The starting design is a nanobody that lies across a helix of its target, the protein component of ribonuclease P from Chloroflexota.

Target: MLRPRANAAPRAASDQLEKLARKEDFERVRREGARWRGKYCVLNAARAPAQADEPHGLQTRVGYITTRAIGSAVKRNRARRLLQEAMRHLSDSIAPGWDIVLIAQPSIIAESARMQQVQDDLLWLLNKAHLIRTAPIAK

Starting nanobody: QVQLVESGGGLVRTGGSLRLSCAASGSSLSIYLTKWYRQAPGLQREWIATILSPDRTDYASSVEGRFTGSRENEETVYLYLNNLEPEDTAVYYCEVFVVSQRRSYWGQGTQVTVSS

Backbone model:
């Protein structure tokens, strides 16, 4: 399939994060985004570009980077899967309209991070980046 | 469903200390963020602290070094207010964001009054 995603199929409300896959999008987030370093990953975030024709706004997209500093391909795949699964658990709590790049740090493997620890780290980073969807303050 | 109980406010002299408590209870608590805010009369509500874990805390510059948050257990977070000044007089609120429910809960607030 040569064509980029022209029309993403809708899904049920929960667990709806789109994949950030294009090299150009990763480079834009690197160039334009703000960055927060956690214990197990770096979160880089930029506003999503205005390119969807949907009347109700843009979905948040997530891309994952694992480098050779992590280790073998098996270790890099495990690092990526830990980040993906942790983000799935948090997905409905994430503000819409963002492009997020998560960069695995060597510590995620070197310290044998468990899913709960990765979720805590991501929750903290999302909070620091103001990407947690919250209820309005009454008053 | 989650219930919040805030407590620990009161009247204290300048230089004094208080311990605020935010106790969250419910049938299915898991990971959550606790944030503290305060609102002085006639002013907008101000974020002052966020507590997730012992090594993940953050503070507004206006209170850093004087206020310390800590998680006592899975249900209770404390905010220690030290070296209080009259400018710290406000209603203090906690917000608890429960990840598994994707929802925030708010307490009714606790009054802190610092006298000269």
């Amino acid at each position: 399939m040569l064509r980029p995603r022209a029309n993403a199929a809708p899904r049920a409300a929960s667990d709806q994060l789109e994949k950030l896959a294009r090299k150009e999008d990763f480079e834009r987030v690197r160039r334009e985004g703000a960055r927060w370093r956690g214990k197990y990953c770096v979160l880089n975030a930029a506003r999503a570009p205005a390119q969807a024709d949907e009347p109700h706004g843009l979905q948040t997209r997530v891309g994952y980077i694992t480098t050779r500093a992590i280790g073998s391909a098996v270790k890099r795949n495990r690092a990526r899967r830990l980040l993906q699964e942790a983000m799935r658990h948090l997905s409905d709590s994430i503000a819409p309209g963002w492009d997020i790049v998560l960069i695995a740090q060597p510590s995620i493997i070197a310290e044998s991070a468990r899913m709960q620890q990765v979720q805590d780290d991501l929750l903290w980073l999302l909070n620091k980046a103001h990407l947690i969807r919250t209820a309005p303050i009454a008053k | 469903q989650v219930q919040l109980v805030e407590s620990g406010g009161g009247l204290v002299r300048t230089g004094g200390s208080l311990r605020l408590s935010c106790a969250a209870s419910g049938s299915s608590l898991s990971i959550y963020l606790t944030k503290w805010y305060r609102q002085a009369p006639g002013l907008q509500r101000e974020w002052i602290a966020t507590i997730l874990s012992p090594d993940r805390t953050d503070y507004a510059s206006s209170v850093e070094g004087r206020f310390t948050g800590s998680r006592e257990n899975e249900e209770t977070v404390y905010l220690y207010l030290n070296n209080l000044e009259p400018e710290d007089t406000a209603v203090y609120y906690c917000e608890v964001f429960v990840v598994s429910q994707r929802r925030s809960y708010w307490g009714q607030g606790t009054q802190v009054t610092v006298s000269s």

Numbering runs sequentially along each chain. The binder's CDR1 and CDR2 cover the helix from target Gln116 to Lys128, with Leu33, Thr50 and Leu52 gathered around target Trp124. CDR3 reaches a second helix near target Asp92 and a loop at Ile132. All structures and effects here come from computational predictions, not measurements. Each variant is made from the best design so far, the parent.

## Variant 1: Leu33Gln/Thr50Asn

Adding Leu33Gln/Thr50Asn should make binding much weaker. In the parent, Leu33 rests against target Leu123, Trp124 and Asn127, and Thr50 also meets Trp124. The variant cannot be placed reliably, perhaps because two polar amides suit this largely hydrophobic patch poorly.

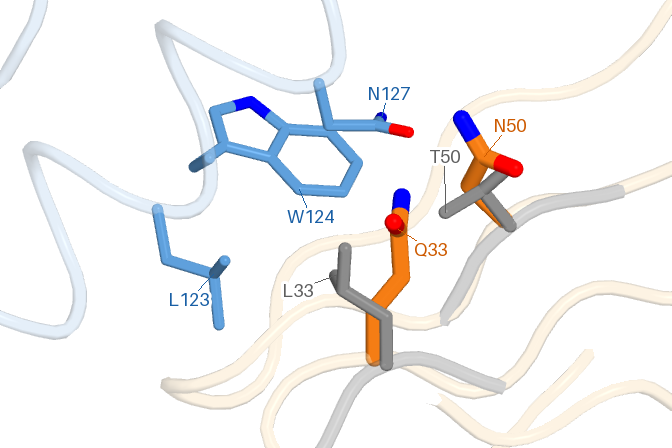
Leu33Gln/Thr50Asn laid onto the parent's pose, with old side chains gray, new ones orange and target Leu123, Trp124 and Asn127 blue. The close-ups each come from a single predicted structure, whose polar contacts are dashed; a bond that most other predictions lack is treated as absent in the text.

## Variant 2: Thr57Asn/Arg102Tyr

Predicted binding by Thr57Asn/Arg102Tyr trails the parent's. CDR2 position 57 only grazes target Trp124 either way. In CDR3, tyrosine trades the arginine's salt bridge to target Asp92 for contact with Ser93, which makes it the likelier cause.

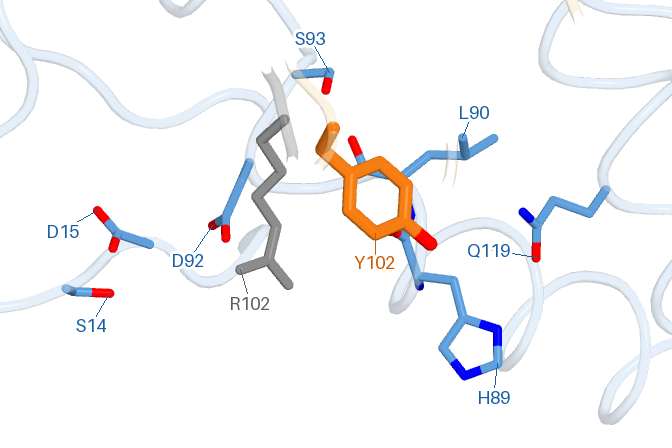
Arg102Tyr with target Asp92, Ser93 and their neighbors.

## Variant 3: Arg56Trp/Phe97Leu

Computationally, the binder carrying Arg56Trp/Phe97Leu compares unfavorably with the parent. Trp56 spreads over target Lys39, Asp120, Asp121 and Trp124 but gives up the salt bridge to Asp121. Leu97 keeps target Ile132 and loses Ser93. Either loss could be responsible.

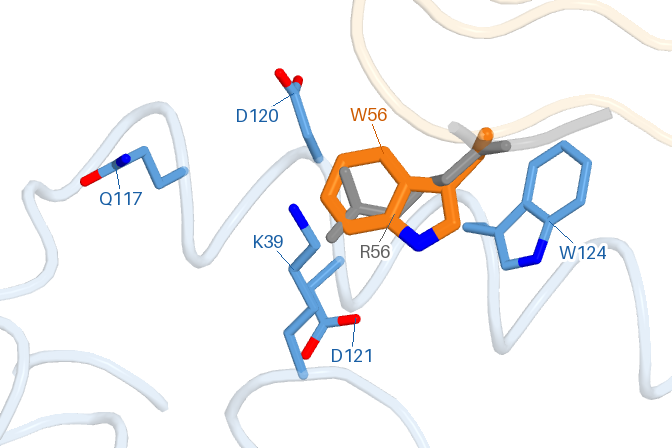
Arg56Trp with target Lys39, Asp120, Asp121 and Trp124.

## Variant 4: Ile31Tyr/Thr50Leu

All told, Ile31Tyr/Thr50Leu is predicted to bind more strongly, and it becomes the parent. Ile31 contacts only target Gln116, whereas Tyr31 lies against Gln119 and Leu123 and hydrogen-bonds to Asp120 and the helix backbone. A ring with a hydroxyl seems well matched to this mixed surface. Meanwhile, position 50 shifts from target Trp124 to Asn127, and binder Leu33 loses both.

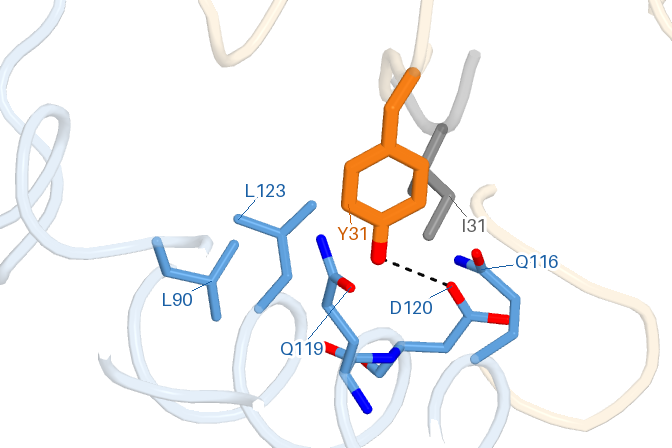
Ile31Tyr with target Gln116, Gln119, Asp120 and Leu123.

## Variant 5: Arg56Tyr/Arg102Ala

It seems from the prediction that Arg56Tyr/Arg102Ala binds more strongly still, so both mutations are carried forward. Tyr56 keeps the arginine's packing against target Asp120, Asp121 and Trp124, replacing the Asp121 salt bridge with a hydrogen bond. Ala102 still touches target Asp92 and removes a positive charge that, in this parent, sits near target Arg133. Relieved repulsion may help, though the two contributions cannot be separated.

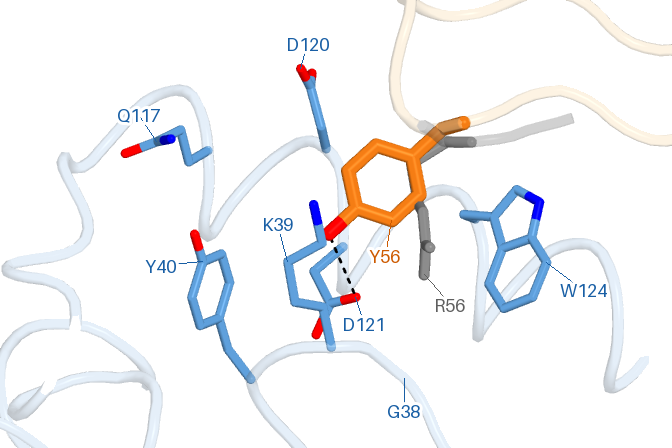
Arg56Tyr with target Asp120, Asp121, Trp124 and their neighbors.

## Variant 6: Asp58Glu

Adding Asp58Glu should make little difference to binding. Both acids form a salt bridge with target Lys128, and the longer glutamate adds packing against it without evident benefit. Asp58 stays.

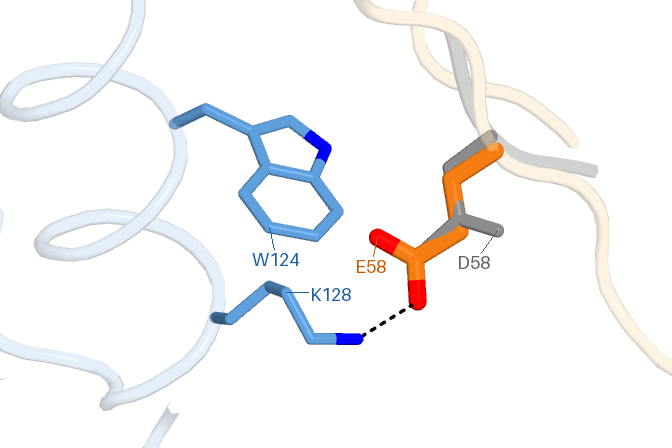
Asp58Glu with target Trp124 and Lys128.

## Variant 7: Tyr31Arg/Phe97Gln

Modelled binding by Tyr31Arg/Phe97Gln falls far behind the parent's. Arg31 forms a salt bridge with target Asp120 and still meets Leu123, but loses the tyrosine's backbone hydrogen bonds and Gln119 packing. Gln97 merely brushes the target, where phenylalanine sits against Ser93 and Ile132.

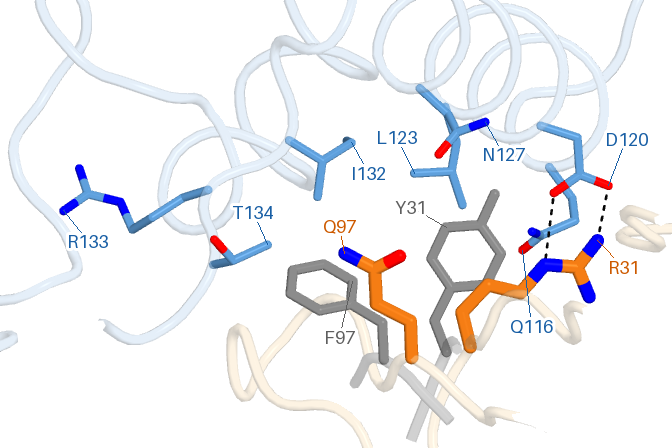
Tyr31Arg/Phe97Gln with target Asp120, Leu123, Ile132 and their neighbors.

## Variant 8: Tyr31Ser

Computationally, the binder carrying Tyr31Ser binds less well than the parent. Serine keeps a hydroxyl but only skims target Gln116, Gln119 and Asp120. This single mutation shows that Tyr31 matters, probably because its ring both packs and carries the hydroxyl within bonding distance.

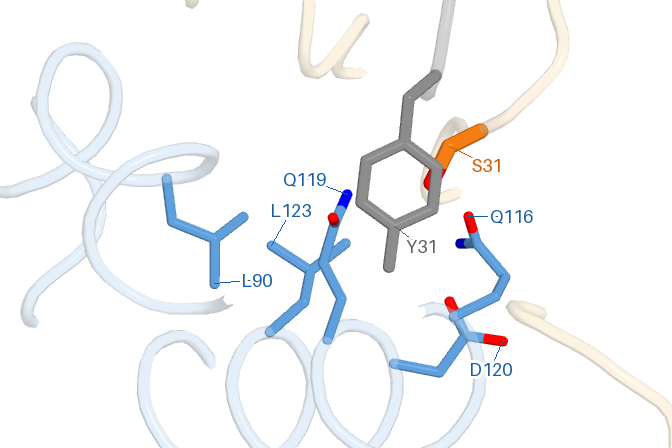
Tyr31Ser with target Gln116, Gln119, Asp120 and Leu123.

## Variant 9: Thr57Asn/Phe97Gln

All told, Thr57Asn/Phe97Gln is expected to bind about as well as the parent, which stays. Asn57 loses a marginal contact with target Trp124, while binder Asp58 gains a hydrogen bond to it. Gln97 leaves target Ser93 and Ile132 for Thr134. With Tyr31 present, the ring at 97 is apparently dispensable in this pairing.

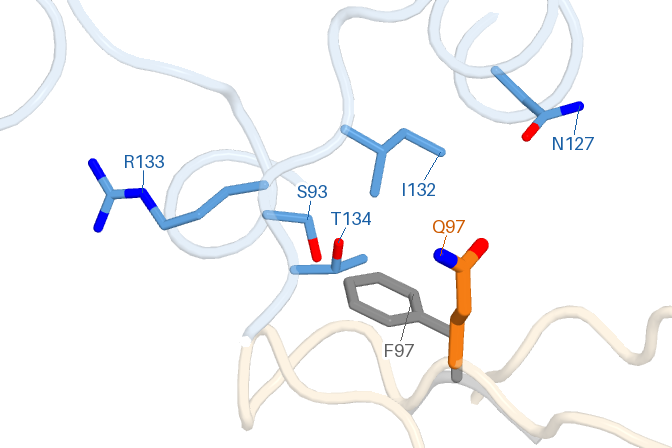
Phe97Gln with target Ser93, Ile132 and Thr134.

## Variant 10: Asp55Ile/Phe97Ser

It seems that Asp55Ile/Phe97Ser binds less strongly than the parent in the model. Position 55 is at the fringe of target Lys39 either way, but isoleucine removes a complementary charge. Ser97 loses target Ser93 and Ile132 and, shorter than glutamine, hardly reaches Thr134. Either change could explain the drop.

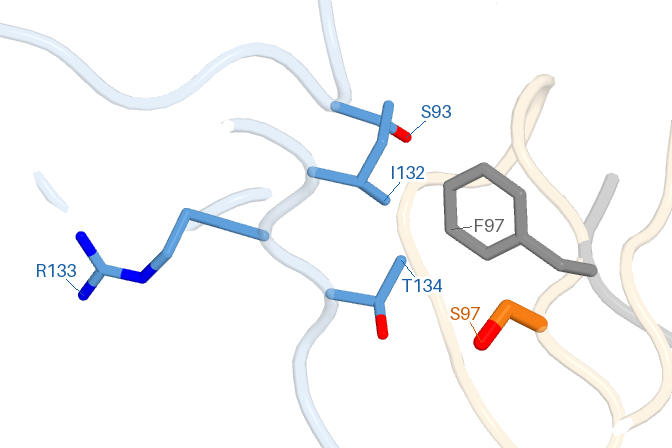
Phe97Ser with target Ser93, Ile132 and Thr134.

## Variant 11: Tyr31Arg/Ser100Thr

Adding Tyr31Arg/Ser100Thr should weaken binding. CDR3 position 100 has no lasting target contact with either side chain, which points to position 31. Arg31 meets target Gln116 and pairs with Asp120, but that apparently cannot replace the tyrosine's hydrogen bonds and packing against Gln119 and Leu123.

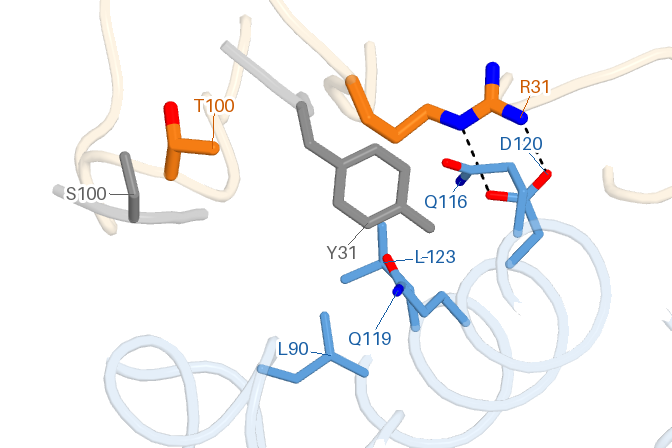
Tyr31Arg/Ser100Thr with target Gln116, Gln119, Asp120 and Leu123.

## Variant 12: Leu52Thr/Phe97Trp

Predicted binding by Leu52Thr/Phe97Trp trails the parent's by a wide margin. Thr52 keeps target Leu123 but loses Asp120. Trp97 retains the phenylalanine's contacts, adding target Arg133 and a hydrogen bond to Ser93. The contacts do not explain so large a drop, though poorer filling at 52 or excess bulk at 97 might.

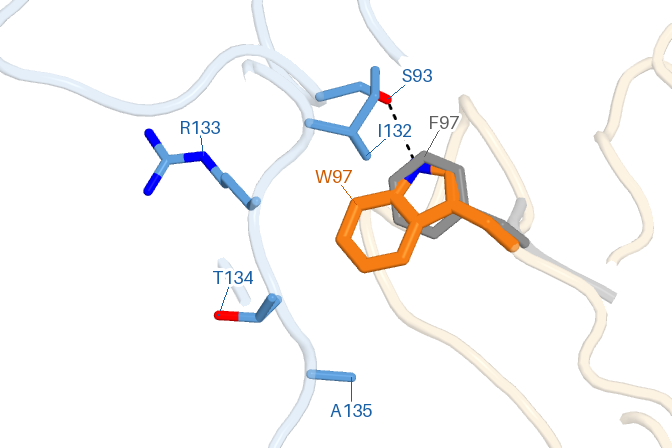
Phe97Trp with target Ser93, Ile132 and Arg133.

## Variant 13: Tyr31Gly/Ser53Ala

Computationally, the binder carrying Tyr31Gly/Ser53Ala fares worse than the parent. CDR2 position 53 only grazes target Asp120, before and after. Gly31 loses the tyrosine's hydrogen bonds and nearly all its packing, the likelier cause given the result with Ser31.

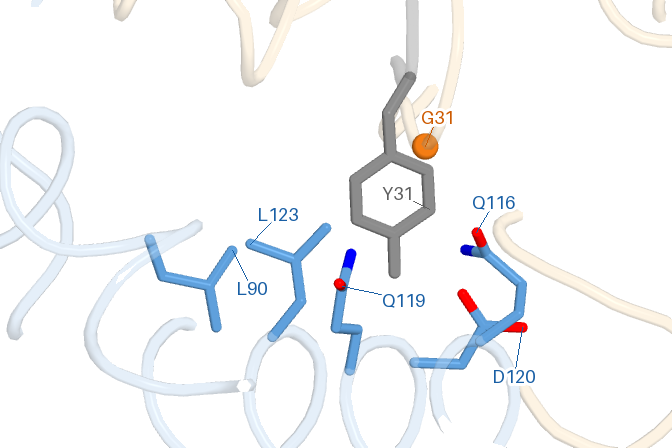
Tyr31Gly with target Gln116, Gln119, Asp120 and Leu123.

## Variant 14: Lys35Arg/Asp58Ile

All told, Lys35Arg/Asp58Ile is predicted to bind far more weakly, with no dependable pose. In the parent, Lys35 hydrogen-bonds to target Asn127 and Asp58 pairs with target Lys128. Isoleucine cannot form that salt bridge, and the bulkier arginine may fit poorly, but neither is tested alone.

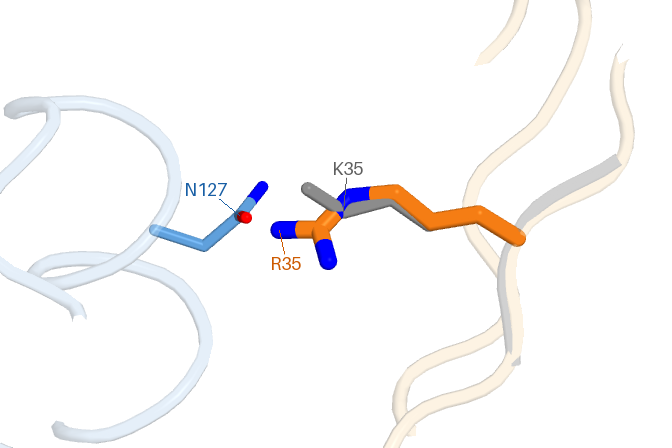
Lys35Arg laid onto the parent's pose, with target Asn127.

## Variant 15: Tyr31Arg/Ala102Lys

It seems from the prediction that Tyr31Arg/Ala102Lys binds much less strongly than the parent. Arg31 makes only a hydrogen bond to target Gln119. Lys102 adds contacts, including hydrogen bonds to the backbone of target Asp92 and Ala135, but returns a positive charge beside target Arg133. That may compound the loss of Tyr31.

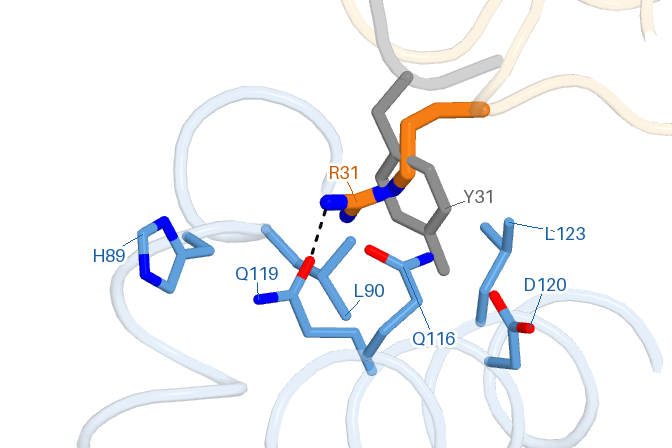
Tyr31Arg with target Gln119, Asp120, Leu123 and their neighbors.

## Variant 16: Leu50Thr

Adding Leu50Thr should make binding tighter, and it is kept. The restored threonine leaves target Asn127 for Trp124, and binder Leu33 and Leu52 regain that ring too. The smaller side chain probably lets the group settle around the tryptophan. This also suggests that Ile31Tyr drove the gain in variant 4.

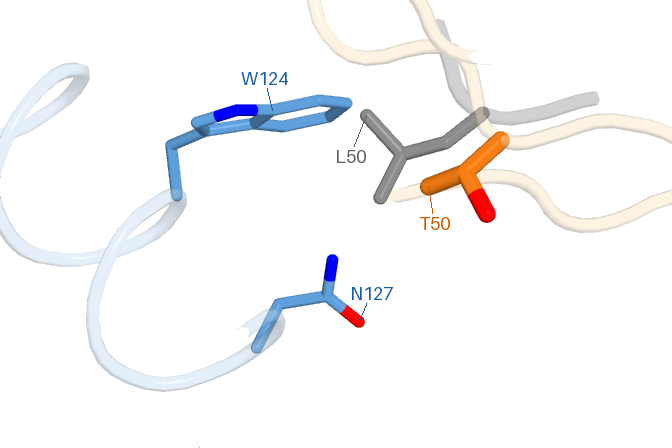
Leu50Thr with target Trp124 and Asn127.

## The final design

The best design is the starting nanobody with Ile31Tyr/Arg56Tyr/Arg102Ala. It is predicted to bind far better than the start, with a confidently modelled interface.

Final nanobody: QVQLVESGGGLVRTGGSLRLSCAASGSSLSYYLTKWYRQAPGLQREWIATILSPDYTDYASSVEGRFTGSRENEETVYLYLNNLEPEDTAVYYCEVFVVSQARSYWGQGTQVTVSS

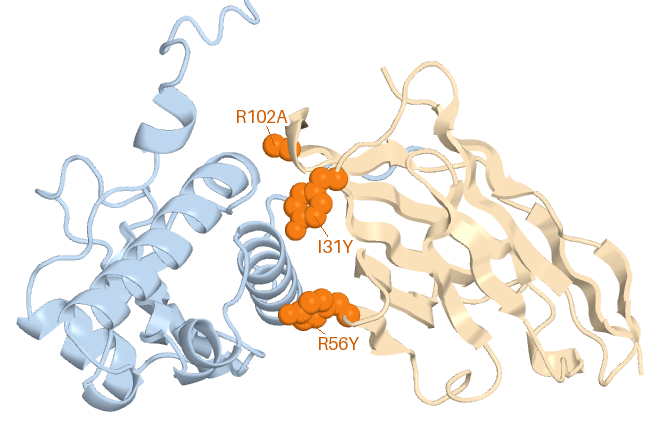
The final complex, with the target pale blue, the binder pale orange and side chains that differ from the start as orange spheres.

## What the target wants

The predictions favor a binder that grips the target helix from Gln119 to Lys128. The clearest preference is for tyrosine at binder position 31, packing and hydrogen-bonding around target Asp120; every variant with serine, glycine or arginine there does worse. Target Trp124 is best surrounded by Leu33, Leu52 and a compact Thr50, with Tyr56 adding packing and a hydrogen bond to target Asp121.

Around this core, the favored design keeps binder Lys35 for target Asn127, Asp55 near target Lys39, and an acid of either length at 58 for target Lys128. In CDR3, phenylalanine serves at 97, with glutamine tolerated in one pairing, and a small neutral residue appears to suit 102.

Although the evidence comes from paired mutations, the predictions argue against amides at 33 and 50, loss of the acid at 58, and positive charge beside target Arg133. Extra contacts alone, as with Trp97 or Lys102, are no assurance of tighter predicted binding.